Client: The target is zebrafish Isthmin-1: LFGVDTDSCERWMNCKSEFLKKYMSKVATDLPSCPCFYPTEVAYSTADVHDANTKRNFRWKDASGPKEKLEIYKPTARYCIRSMLTLESTTLAAQHCCYDDSMKLITRGKGAGTPNLISTEFSADLHYKVDILPWIICKGDWSRYNHARPPNNGQKCAENPQDE

The starting antibody Fv, with its heavy chain (HC) and light chain (LC) each numbered sequentially, is: VH: EVQLQQSGPGLVKPSQTLSLTCAISGGSVSSYRAAWNWIRQSPSRGLEWLGKTYYRSKWYNDYAVSVKGRITINPDTSKNQFSLQLNSVTPEDTAVFYCARDEIYTDFKEYFDYWGQGTLVTVSS VL: DIVMTQSPDSLAVSLGERATINCKSSQSVLYSSNDKNYLAWYQQKPGQPPNLLIYWASTRESGVPDRFSGSGSGTDFTLTISSLQAEDVAVYYCQQVYTTPYTFGPGTKVEIK

Consultant: All structures and outcomes here are computed predictions, with no laboratory measurement behind them.

Client: The first mutant combines HC Y32L and LC S33E. HC Y32 rests against target L133 and I136, while LC S33 only grazes target E68, R82 and T120. Is predicted binding diminished?

Consultant: No, it is about the same, and the starting design stays. HC L32 keeps target I136 but loses L133. LC E33 forms salt bridges with target K61 and R82 and a hydrogen bond to T120. Gains and losses may cancel, or neither substitution may matter much.

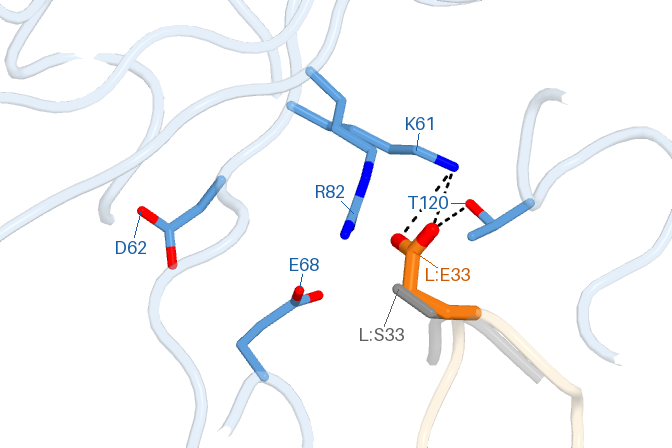
LC S33E is shown with the old side chain gray, the new one orange, and target K61, D62, E68, R82 and T120 blue. Each close-up shows one of several predicted models, with close polar atoms joined by dashes; only those that persist from model to model count as bonds in the text.

Client: HC R33 has no steady target contact, and LC V97 hydrogen-bonds to target K67 through its backbone. Is HC R33Y with LC V97K expected to outperform the start at binding?

Consultant: No, it underperforms badly, and the complex cannot be placed reliably. A lysine near target K67 could be repelled, but the effects of the two substitutions cannot be separated.

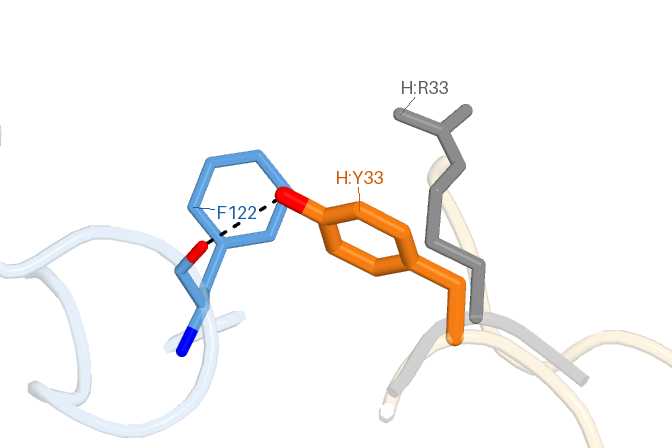
HC R33Y is shown with target F122, the old binder overlaid on the new pose.

Client: Take HC T106G with LC V97Y. HC T106 lies against target Y128, and LC V97 has that backbone bond to target K67. Does the pair raise, lower or preserve predicted binding?

Consultant: It raises it, and both substitutions carry forward. HC G106 hardly reaches target Y128, and LC Y97 keeps the backbone bond. HC D107 loses its hydrogen bond to target Y73, but HC F108 gains a backbone bond to target K67 and contact with K69. Glycine may let the CDR-H3 loop settle differently, though neither substitution can take the credit alone.

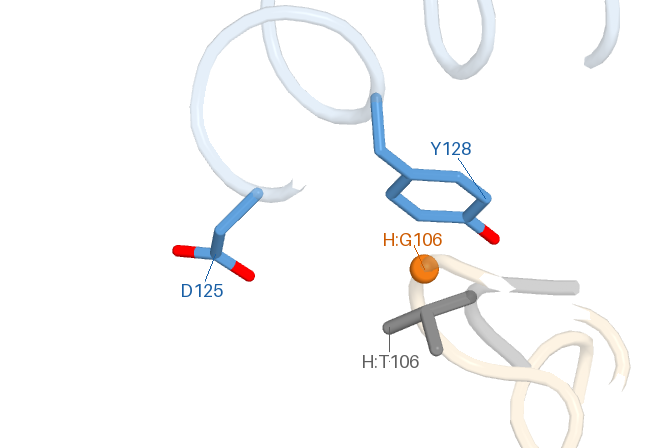
HC T106G is shown with target D125 and Y128.

Client: HC E110 forms salt bridges with target K67 and K69. Is the antibody predicted to bind better with HC E110D?

Consultant: No, far worse than the best design so far, with no dependable pose. Aspartate keeps the charge but is one methylene shorter, so reach probably matters for engaging both lysines.

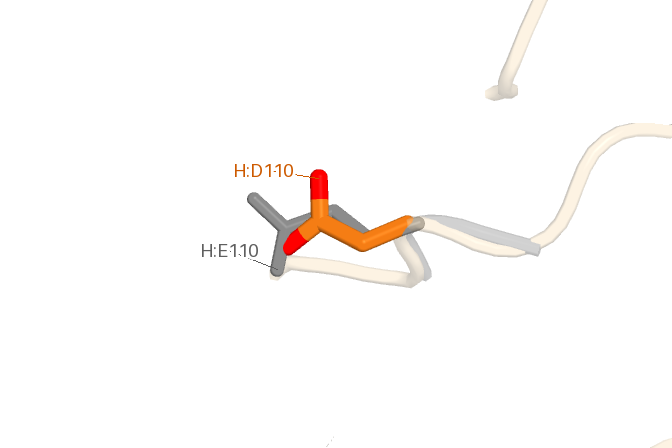
HC E110D is shown with the old binder overlaid on the new pose and no target residue near enough to draw.

Client: HC G106 only brushes target Y128. Is modelled binding diminished in the HC G106L mutant?

Consultant: Yes, greatly. The leucine does contact target A124, H127 and Y128, but HC R56 and HC S57 lose target W135, and HC Y105 no longer lies against target K129. Bulk here seems to buy local contact at the expense of the wider fit.

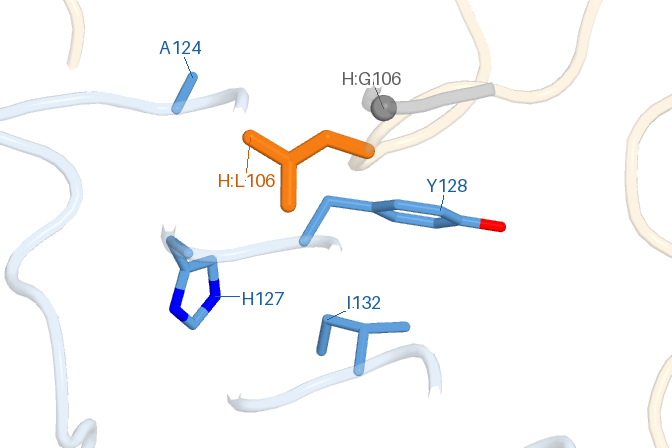
HC G106L is shown with target A124, H127, Y128 and I132.

Client: Next to that glycine, HC D107 now just skims target A124. Is HC G106T with HC D107Q predicted to outperform the best design so far?

Consultant: No, it falls far behind, and its placement is uncertain. Restoring threonine may stiffen the loop, and glutamine removes a negative charge from a loop that faces lysines. Either or both could be responsible.

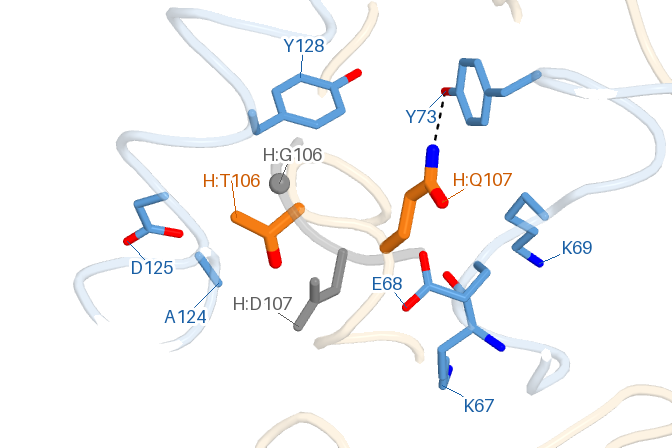
HC G106T and HC D107Q are shown with target K67, E68, K69, Y73, A124, D125 and Y128.

Client: LC Y98, in CDR-L3, sits against target P66 and K67. Tell me whether LC Y98E raises, lowers or preserves predicted binding.

Consultant: It lowers it sharply, leaving no trustworthy pose. An acid near a lysine looks attractive, but the ring probably gives the proline and the lysine's hydrocarbon stem a broad surface that glutamate cannot supply.

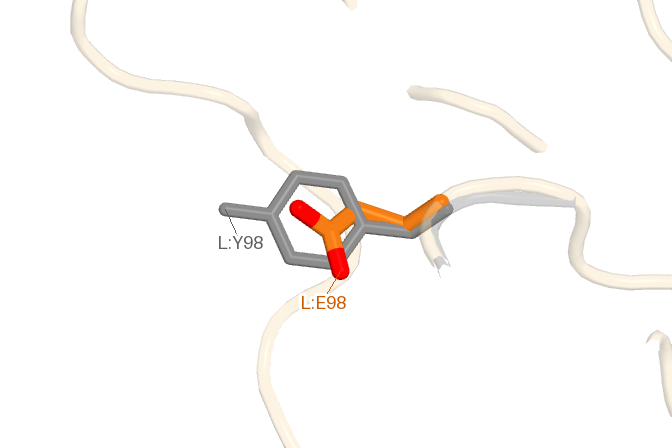
LC Y98E is shown with the old binder overlaid on the new pose and no target residue within drawing range.

Client: HC F108 contacts target K69, I72 and Y73, and its backbone bonds to K67. Is binding expected to be better with HC F108Y?

Consultant: No, about the same, so phenylalanine stays. The tyrosine lies against target K67 and A124 instead. HC R56 gains a hydrogen bond to target Y128 but loses packing against Y73 and W135. The hydroxyl appears to trade one set of contacts for another.

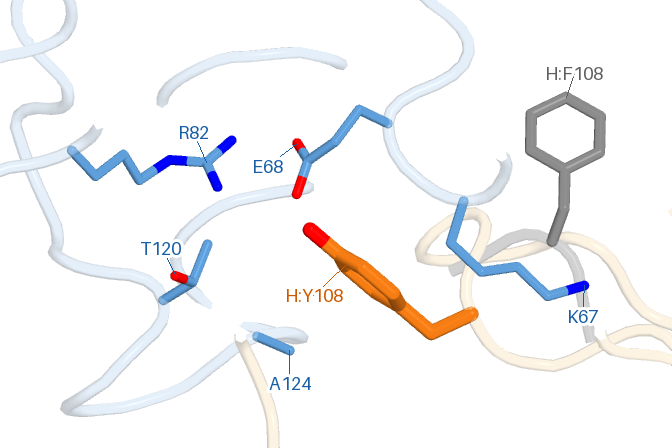
HC F108Y is shown with target K67, E68, R82, T120 and A124, the old binder overlaid on the new pose.

Client: Starting from that same phenylalanine against target K69, I72 and Y73, is predicted binding diminished by HC F108W?

Consultant: No, it is enhanced, and this becomes the best design so far. Tryptophan keeps those partners and the backbone bond to target K67. Its larger ring may cover the patch more fully, though the contacts alone do not explain the gain.

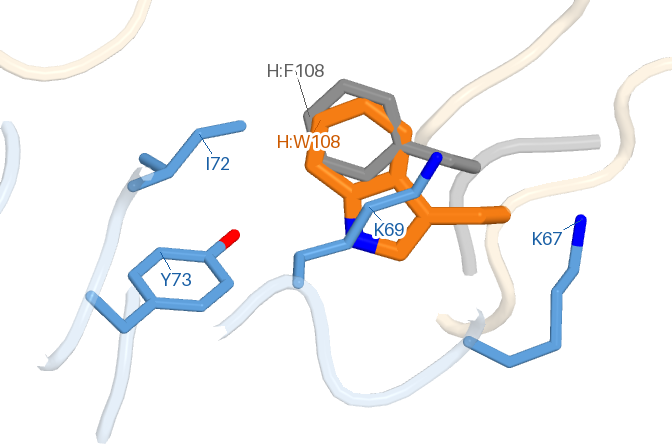
HC F108W is shown with target K67, K69, I72 and Y73.

Client: LC S33 now hydrogen-bonds through its backbone to target K61, and also bonds to the backbone of target D62. Does LC S33N outperform the best design so far in modelled binding?

Consultant: No, it underperforms. Asparagine keeps both bonds and adds packing against target K61, but nearby LC Y31 loses its bond to the backbone of target G65, and HC Y32 loses one to target Y128. The larger side chain may nudge CDR-L1, although size alone is a doubtful explanation, since glutamate is tolerated here in the earlier double mutant.

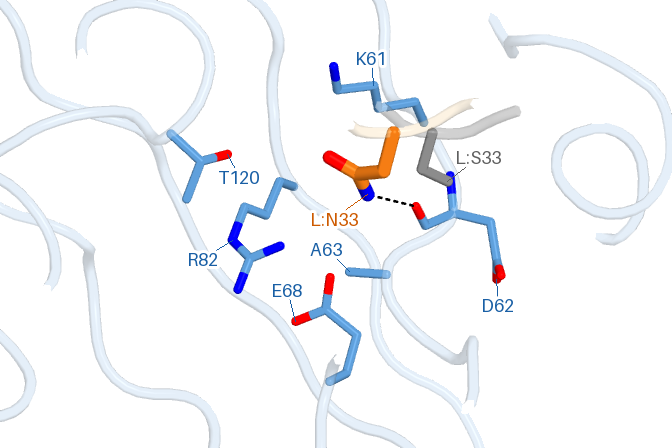
LC S33N is shown with target K61, D62, A63, E68, R82 and T120.

Client: HC S57, in CDR-H2, nestles against target W135 and K139. Does HC S57Y raise, lower or preserve expected binding?

Consultant: It lowers it greatly, and no convincing arrangement of the complex emerges. A space that suits serine probably has too little room for an aromatic ring.

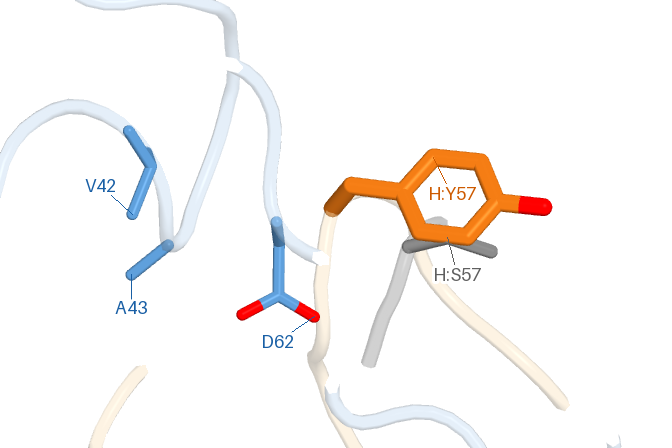
HC S57Y is shown with target V42, A43 and D62, the old binder overlaid on the new pose.

Client: HC R33, in CDR-H1, still has no stable partner on the target. Is the antibody predicted to bind better with HC R33E?

Consultant: Yes, better, and the substitution is kept. The glutamate lies against target Y128, and HC R56 picks up contact with target W135. Swapping a positive charge for a negative one may suit this lysine-rich site, although HC E33 forms no salt bridge with it.

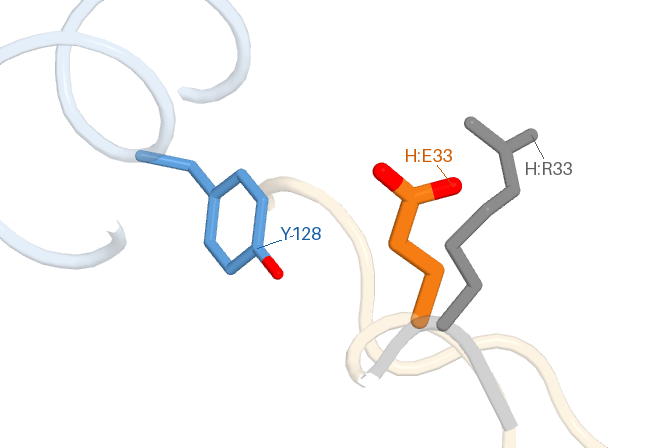
HC R33E is shown with target Y128.

Client: HC R56 spans target I72, Y73, W135 and I136, while HC W108 covers target K69, I72 and Y73 and bonds to K67. Both hydrogen-bond to target Y73. Is HC R56L with HC W108Y expected to outperform the best design so far?

Consultant: No, it underperforms by a wide margin, without a reliable pose. Leucine lacks arginine's reach and hydrogen-bonding groups, and the earlier mutants suggest that tyrosine serves less well than tryptophan at HC 108. How the loss divides between them is unknown.

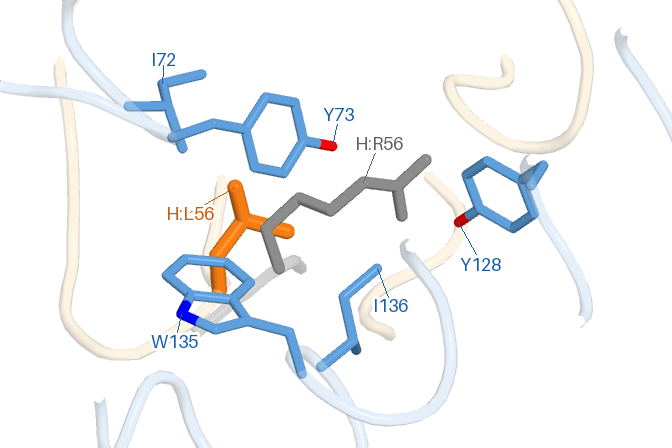
HC R56L is shown with target I72, Y73, Y128, W135 and I136.

Client: LC Y98 still rests on target P66 and K67. Is predicted binding diminished in the LC Y98D mutant?

Consultant: Yes, severely. Aspartate makes a backbone hydrogen bond to target K67, but the ring's packing is gone. Farther away, HC E33 loses target Y128, and HC R56 and HC S57 lose target W135. With both acids faring poorly, the tyrosine plausibly helps seat the whole antibody.

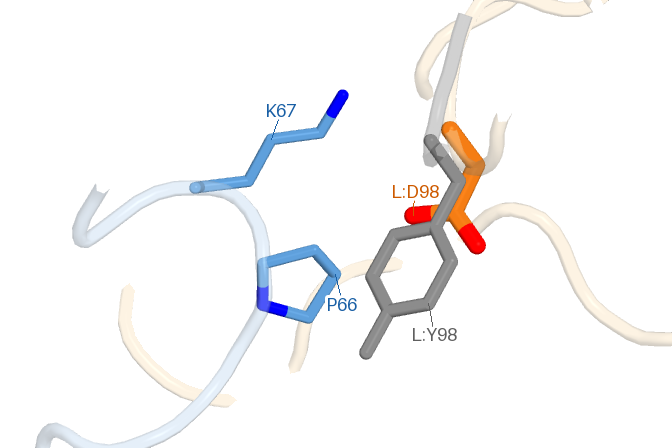
LC Y98D is shown with target P66 and K67.

Client: Which design ranks highest overall?

Consultant: The one carrying HC R33E, HC T106G, HC F108W and LC V97Y. It is predicted to bind far better than the start, and its interface is modelled with confidence. Its sequence is: VH: EVQLQQSGPGLVKPSQTLSLTCAISGGSVSSYEAAWNWIRQSPSRGLEWLGKTYYRSKWYNDYAVSVKGRITINPDTSKNQFSLQLNSVTPEDTAVFYCARDEIYGDWKEYFDYWGQGTLVTVSS VL: DIVMTQSPDSLAVSLGERATINCKSSQSVLYSSNDKNYLAWYQQKPGQPPNLLIYWASTRESGVPDRFSGSGSGTDFTLTISSLQAEDVAVYYCQQYYTTPYTFGPGTKVEIK

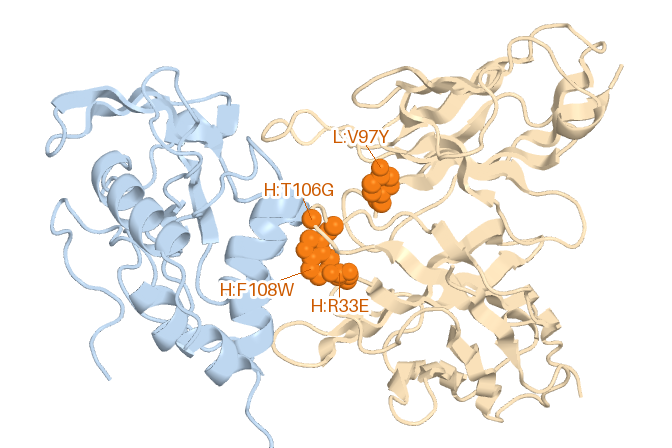
The whole final complex is shown with the target pale blue, the binder pale orange and the side chains that differ from the start as orange spheres.

Client: What does this target want from a binder?

Consultant: Around target P66 to Y73, the predictions favor aromatic surface and a well-placed acid. That means tryptophan at HC 108 against target K69, I72 and Y73, tyrosine at LC 98 against target P66 and K67, and glutamate at HC 110, long enough to reach both lysines.

Toward target Y128 to K139, they favor glutamate over arginine at HC 33 and small residues at HC 57 and HC 106. The top design also links the two patches through the long arginine at HC 56 and has tyrosine at LC 97, though the evidence for each comes from paired substitutions.

The predictions argue against bulk at HC 57 or HC 106, a shorter acid at HC 110, an acid at LC 98 and asparagine at LC 33. They also caution against judging a side chain by its own new contacts, since those can come with losses across the rest of the interface.